# Fitting a nanobody to a bacterial MoaD/ThiS protein

The target is a bacterial protein of the MoaD/ThiS family, and the binder is a nanobody of 121 residues. Numbering runs sequentially along each chain, without an antibody numbering scheme. All structures and effects described here are a model's predictions, plausible but untested by experiment.

Target sequence: MPLLVKLSTTLRKQVPDYDPNAGLEVEFLPGESAEGLIHRLGLDPARIKIIMVNGRSAALEQGLKDGDRVGLFPPVGGG

Starting nanobody: QVQLVESGGGLVQAGGSLRLSCAASGYTSGLSMMGWFRQAPGKEREGVAAMLSVDDKPLYADSVKGRFTISRDKGKNTVYLQMDSLKPEDTATYYCAAERPVTRGRVYIQWGQGTQVTVSS

In silico complex, binder last:
Amino acid sequence: MPLLVKLSTTLRKQVPDYDPNAGLEVEFLPGESAEGLIHRLGLDPARIKIIMVNGRSAALEQGLKDGDRVGLFPPVGGG
Amino acid sequence: QVQLVESGGGLVQAGGSLRLSCAASGYTSGLSMMGWFRQAPGKEREGVAAMLSVDDKPLYADSVKGRFTISRDKGKNTVYLQMDSLKPEDTATYYCAAERPVTRGRVYIQWGQGTQVTVSS
Repeated sequence: MPLLVKLSTTLRKQVPDYDPNAGLEVEFLPGESAEGLIHRLGLDPARIKIIMVNGRSAALEQGLKDGDRVGLFPPVGGG
Repeated sequence: QVQLVESGGGLVQAGGSLRLSCAASGYTSGLSMMGWFRQAPGKEREGVAAMLSVDDKPLYADSVKGRFTISRDKGKNTVYLQMDSLKPEDTATYYCAAERPVTRGRVYIQWGQGTQVTVSS
């Protein structure tokens, strides 16, 4: 089951044509952390302030599970 | 478009070894991941092993850790899956996959045609 990734408004500028209603469907890689997912999408972990996994705050090292919902948020005021 | 050509599948007895290869050609720059997935009859496709382009961190499903090794060549256009200590439960069609970073609101993944691995008891 793919992961569902939701991007905050600011990160959407780095992903033109992103559909906020659909999000991004991403194939699940067993053993992958939130950091690995961020890298795979072509995003920089240093530009991600807040990671939410299934509605709960998570660290970069947070292991992901099949079908997880992941929200990514940049630093405050970073534009 | 990237094209993926898999090889190395076959029939092997339990405890044996196989080495899968996947050669990528065509538009190969900018891939974010290359890896292996598998699907047994009546089951969902599952990830087996992968390598991310940003570093050489191999990822493995728990069920194959210590038995399977993913590697890639210096040009990063070919990935390998060394499968040791094979079990009947490893029987499946194995697919190579290559993925690009998100572009224009989409994640692009290309699949190979698959290579059969059958492990007899």

In the starting design, the binder's Ser32, Met33 and Leu52 gather around Arg40 on a target helix, and its Glu99 forms a salt bridge with that arginine. Val54 of CDR2 rests against the same helix at target His39. CDR3 reaches the helix's end, where binder Pro101 meets target Gly42 and binder Val102 sits among target Val15, Leu24 and Leu41. Framework residues, together with Ala50 and Leu59 of CDR2, cover the target loop running from Glu27 to Glu32.

## CDR3 near the target's strand and helix end

The first trial, V107N in CDR3, ranks better than the starting design. Val107 only grazes target Glu25, Val26 and Leu41, and Asn107 makes no lasting contact at all. The gains appear elsewhere in the loop: binder Thr103 settles against target Gln14 and Gly42, and binder Tyr108 hydrogen-bonds to the backbone of target Glu25. Asparagine may let CDR3 adopt a more suitable shape. The edit is kept.

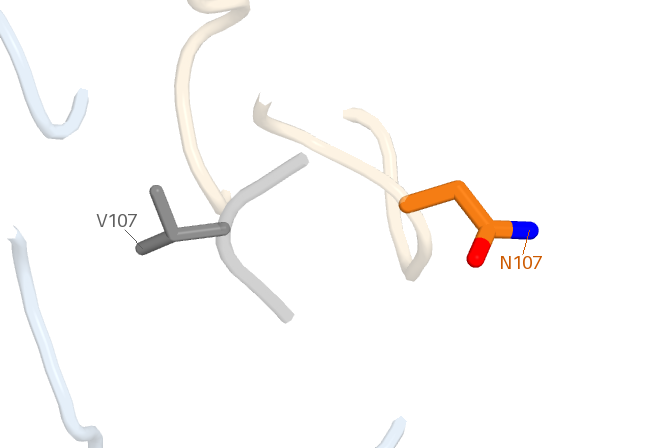
V107N with the old binder laid onto the new pose and no target residue near enough to draw; close-ups show the old side chain in gray, the new one in orange and target residues in blue. Throughout, dashed lines are the polar contacts of just the one model drawn; the text goes by what most predictions agree on, which may be fewer bonds.

With V102T, computed binding falls sharply, and the edit is dropped. Val102 nestles among target Val15, Leu24 and Leu41 and shares a backbone hydrogen bond with Leu41. With threonine, the model cannot place the binder reliably. The two side chains have nearly the same shape, so the likely problem is putting a hydroxyl into hydrophobic surroundings.

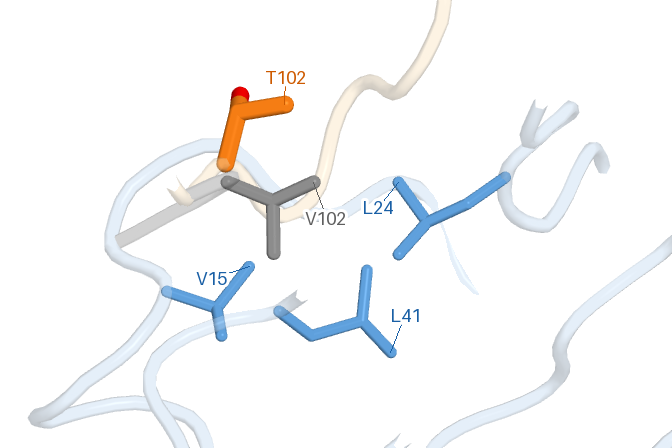
V102T with target Val15, Leu24 and Leu41.

## CDR2 along the loop and helix

L59K is predicted to be damaging and is set aside. Leu59 lies against target Leu29 and Glu32, whereas lysine only brushes Pro30, Gly31 and Glu32. The binder's Ser32 also loses its hold on target Arg40, and its Leu52 leaves target Gly36. A positive charge near Glu32 might look attractive, but no salt bridge forms, and the hydrophobic contact with Leu29 seems to matter more.

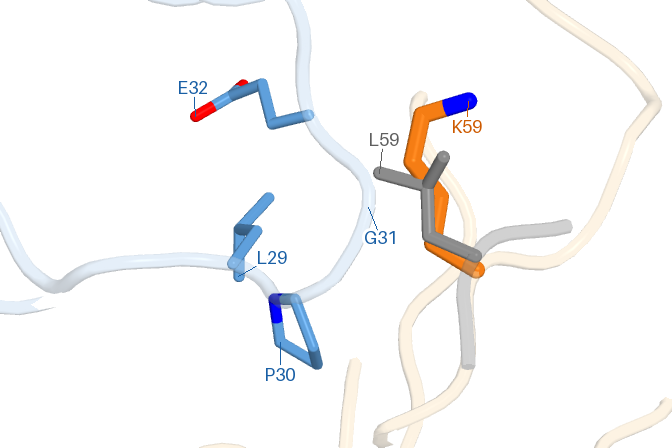
L59K with target Leu29, Pro30, Gly31 and Glu32.

V54Y raises computed binding and is carried forward alongside V107N. Valine reaches only target His39, while tyrosine spans both His39 and Gly36. Binder Met33 also rests against target Arg40 again, as it does in the starting design. Glycine has no side chain, so it leaves an open spot on the helix that a flat aromatic ring is probably well suited to cover.

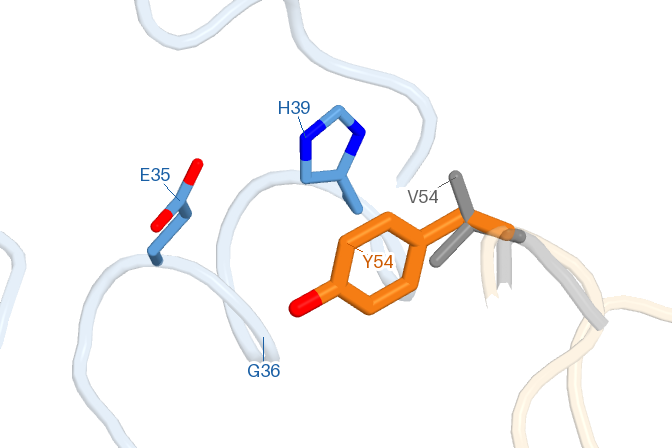
V54Y with target Glu35, Gly36 and His39.

## Along the CDR3 loop

G105D ranks far worse than the best design so far, so glycine stays. Gly105 is in light contact with target Pro16, and aspartate finds no stable partner. Binder Arg104 moves against Pro16, but Val102 loses its backbone hydrogen bond to target Leu41, and Ser32 and Met33 lose links to target Arg40. The loop may need glycine's flexibility, and the added negative charge near target Asp17 could also be unfavorable.

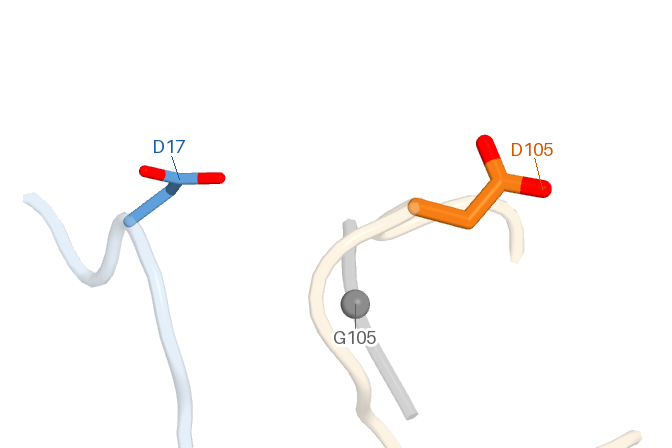
G105D with target Asp17.

Computed binding goes down with E99V, which is discarded. Glu99 lies along target Arg40 and forms a salt bridge with it. The shorter, uncharged valine hardly reaches Arg40, and binder Met33 loses contact with that residue too. A plausible reading is that this position benefits from a long side chain able to pair with a target charge.

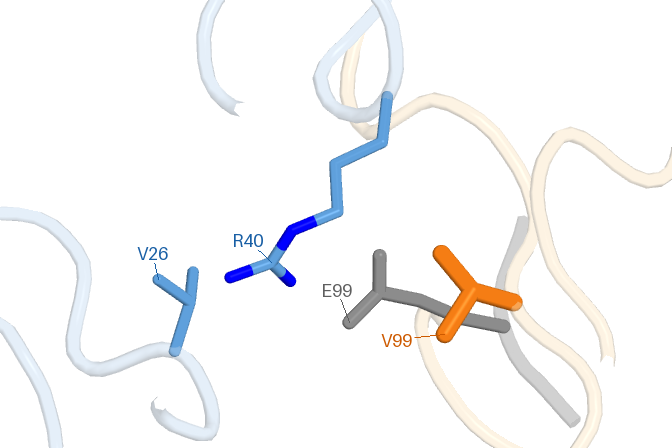
E99V with target Val26 and Arg40.

Next door, R100P is predicted to be severely damaging and is not kept. Arg100 has only a glancing contact with target Arg40, and proline has no consistent one. The more telling loss may be binder Pro101's contact with target Gly42. Proline restricts the backbone, and placing one directly before another could bend CDR3 away from the helix end.

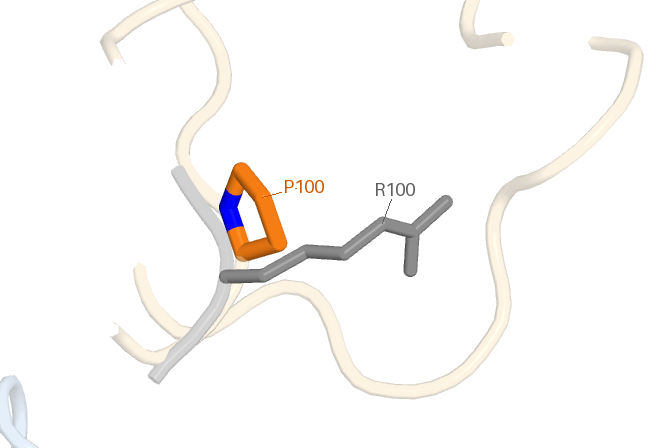
R100P, with no target residue near enough to draw.

## The helix face and its hydrophobic neighbors

Y54G ranks far worse, and tyrosine remains. Removing the ring gives up its contacts with target Gly36 and His39, with nothing to replace them. Binder Leu52 also comes away from Gly36, suggesting that Tyr54 helps seat this whole stretch of CDR2 on the helix.

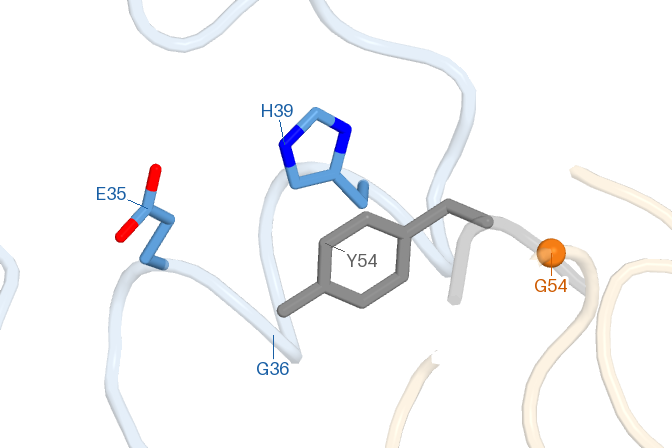
Y54G with target Glu35, Gly36 and His39.

V102S brings a large drop in computed binding and is rejected. Valine's contacts with target Val15 and Leu41, including the backbone hydrogen bond, give way to faint ones with Val15 and Pro16. Binder Tyr54 picks up target Glu35 and binder Pro101 picks up Leu41, but Met33 and Glu99 no longer lie snugly against target Arg40, and Thr103 leaves target Gln14. Like threonine, serine probably suffers for being polar here, and it also fills less space.

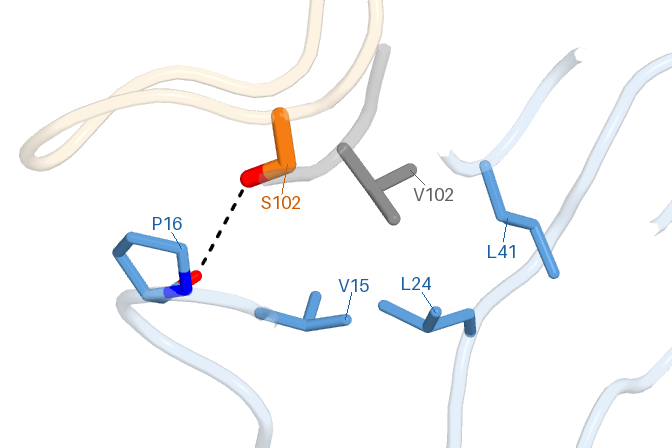
V102S with target Val15, Pro16, Leu24 and Leu41.

T103V ranks worse than the best design so far, which keeps its threonine. Thr103 touches target Gln14, Gly42 and Leu43, and valine holds on to none of them. Binder Ser32 also loses its hydrogen bond to the backbone of target Arg40, and Met33 slips off that residue. The hydroxyl may suit this more polar spot or steady the loop, although the contacts show no hydrogen bond from it to the target.

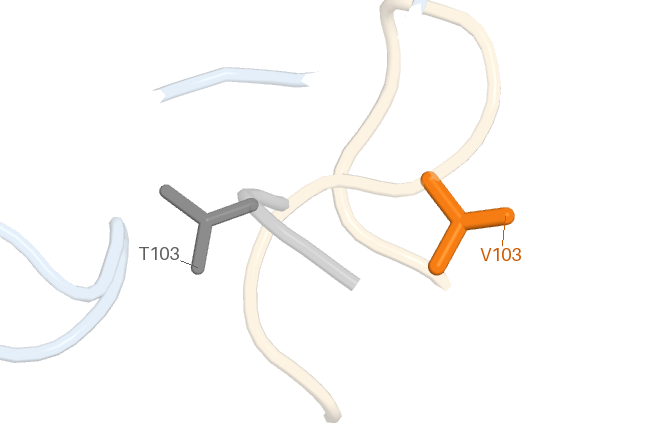
T103V with the old binder laid onto the new pose and no target residue near enough to draw.

## CDR2 beside Leu29 and His39

L59S lowers computed binding, so leucine is retained. Serine makes a hydrogen bond to the backbone of target Pro30 but gives up leucine's contacts with Leu29 and Glu32. As with lysine, a polar side chain appears to be a poor trade for hydrophobic cover over Leu29, even when it finds a partner.

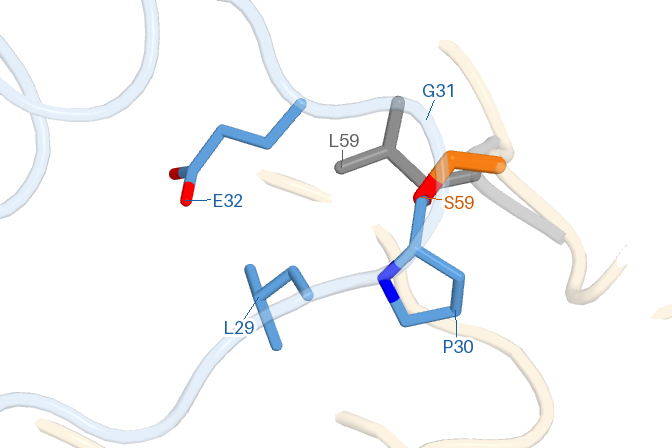
L59S with target Leu29, Pro30, Gly31 and Glu32.

The model predicts Y54L to be highly damaging, and the edit goes no further. Where tyrosine lies across target Gly36 and His39, leucine leaves the binder's placement too uncertain to read contacts from. Taken with valine and glycine, this suggests that the helix favors the reach and flat face of a ring, and that hydrophobicity alone is not enough.

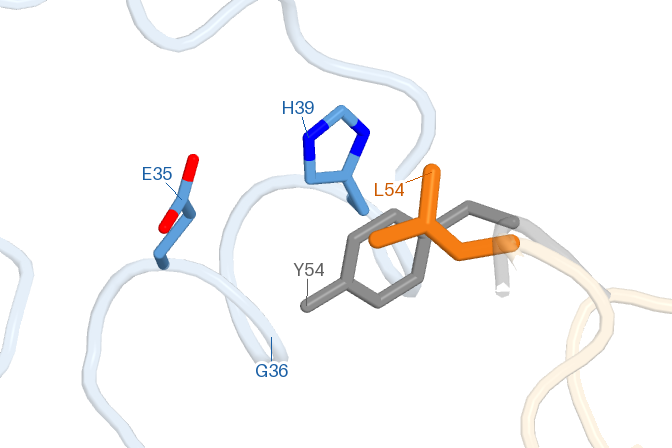
Y54L with target Glu35, Gly36 and His39.

## Around Leu41 and Gly42

V102D ranks far worse and is dropped. Aspartate keeps neither valine's contacts with target Val15 and Leu41 nor the backbone hydrogen bond. The losses spread, with binder Met33 leaving target Arg40, Leu52 leaving Gly36 and Thr103 leaving Gln14. Burying a charge among hydrophobic side chains is costly, which fits the pattern seen with threonine and serine.

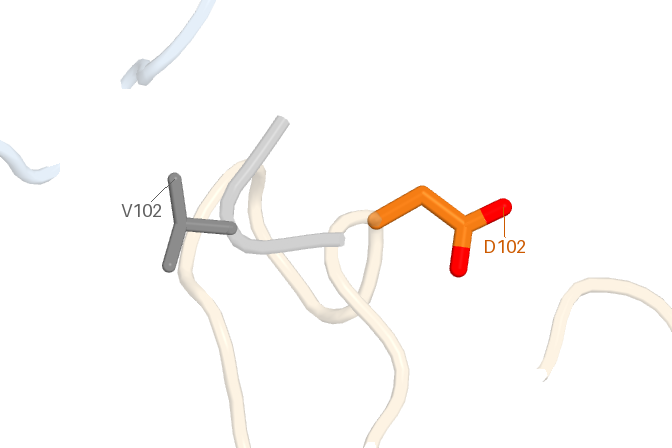
V102D with the old binder laid onto the new pose and no target residue near enough to draw.

With P101V, computed binding goes down, and proline stays. Pro101 fits against target Gly42, while valine merely skims Arg40, Leu41 and Gly42. The binder's Ser32, Met33 and Glu99 each lose an interaction with Arg40 as well. Proline's rigid ring may hold the loop in a shape that suits the end of the helix.

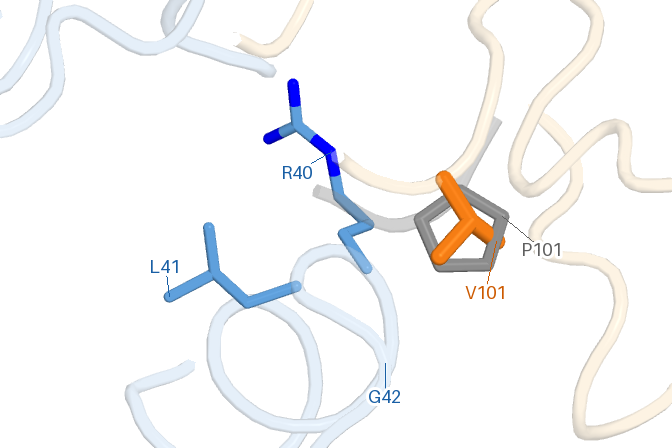
P101V with target Arg40, Leu41 and Gly42.

## Either side of Arg40

L52M, in CDR2, is predicted to be strongly damaging and is set aside. Leu52 touches target Gly36 and Arg40. Methionine keeps Arg40 but exchanges Gly36 for Leu29. Branched leucine may fit the helix more closely than flexible methionine, though so modest a change in contacts does not explain the size of the drop.

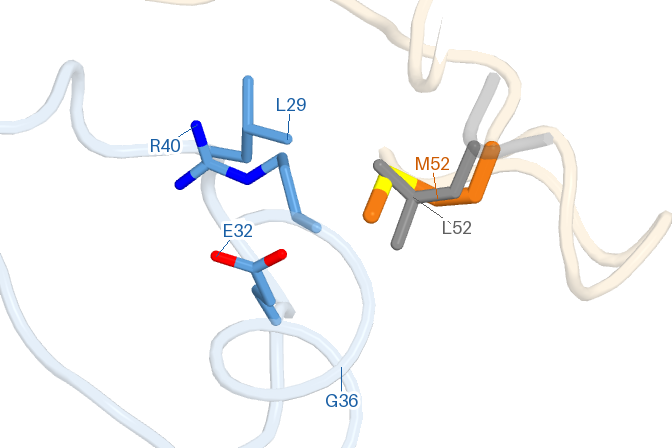
L52M with target Leu29, Glu32, Gly36 and Arg40.

The charge reversal E99R, in CDR3, ranks better than the best design so far and is kept. Glutamate's salt bridge with target Arg40 is replaced by one from arginine to target Glu27. Arg99 lies against both residues, despite bringing a like charge close to Arg40. Binder Met33 gains contact with Glu27 while Trp111 loses it, and Asn107 now touches target Leu24 and hydrogen-bonds to the backbone of Glu25.

The new pairing and the contacts along the strand seem to outweigh any repulsion. Glutamate and arginine each find an opposite charge from this position, which valine cannot do.

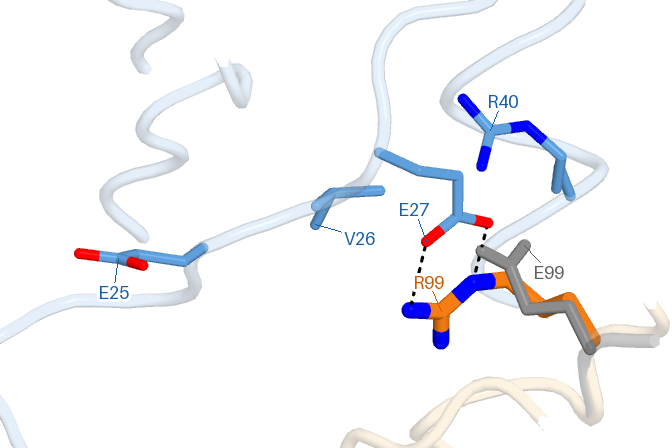
E99R with target Glu25, Val26, Glu27 and Arg40.

## The resulting design

The best design overall is V54Y/E99R/V107N. It ranks far better than the start, and the model is confident about its interface.

Final nanobody: QVQLVESGGGLVQAGGSLRLSCAASGYTSGLSMMGWFRQAPGKEREGVAAMLSYDDKPLYADSVKGRFTISRDKGKNTVYLQMDSLKPEDTATYYCAARRPVTRGRNYIQWGQGTQVTVSS

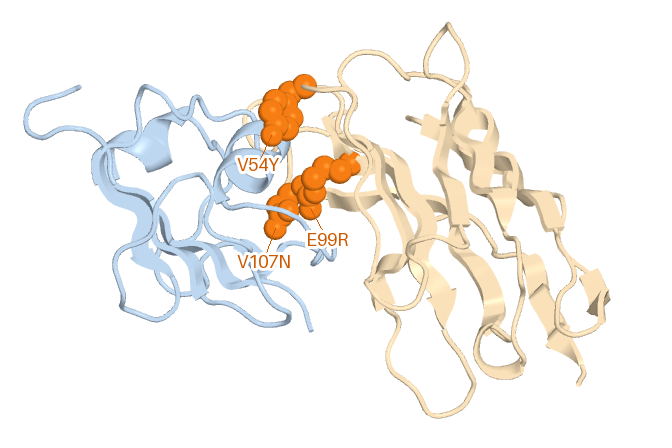
The whole final complex, with the target in pale blue, the binder in pale orange and the side chains that differ from the start as orange spheres.

## What this target wants from a binder

The predictions favor close cover of the target helix from Gly36 to Leu41. That means a tyrosine ring at binder position 54 over Gly36 and His39, leucine at 52 beside it, and Ser32 and Met33 against Arg40. At the helix end, they favor hydrophobic valine at 102, touching target Val15 and Leu41 with its backbone hydrogen bond intact, flanked by rigid Pro101 and small, polar Thr103.

On the target's neighboring loop and strand, the predictions favor leucine at binder position 59 over Leu29, arginine at 99 paired with Glu27, and asparagine at 107 near the Glu25 backbone.

They argue against polar or charged side chains at 102 and 59, and against giving up the ring at 54. Edits likely to constrain the CDR3 backbone, such as proline at 100 or aspartate in place of Gly105, are also predicted to be costly, even though those positions have little direct contact with the target. Similar-looking side chains deserve caution too, since V102T, T103V and L52M all lower computed binding.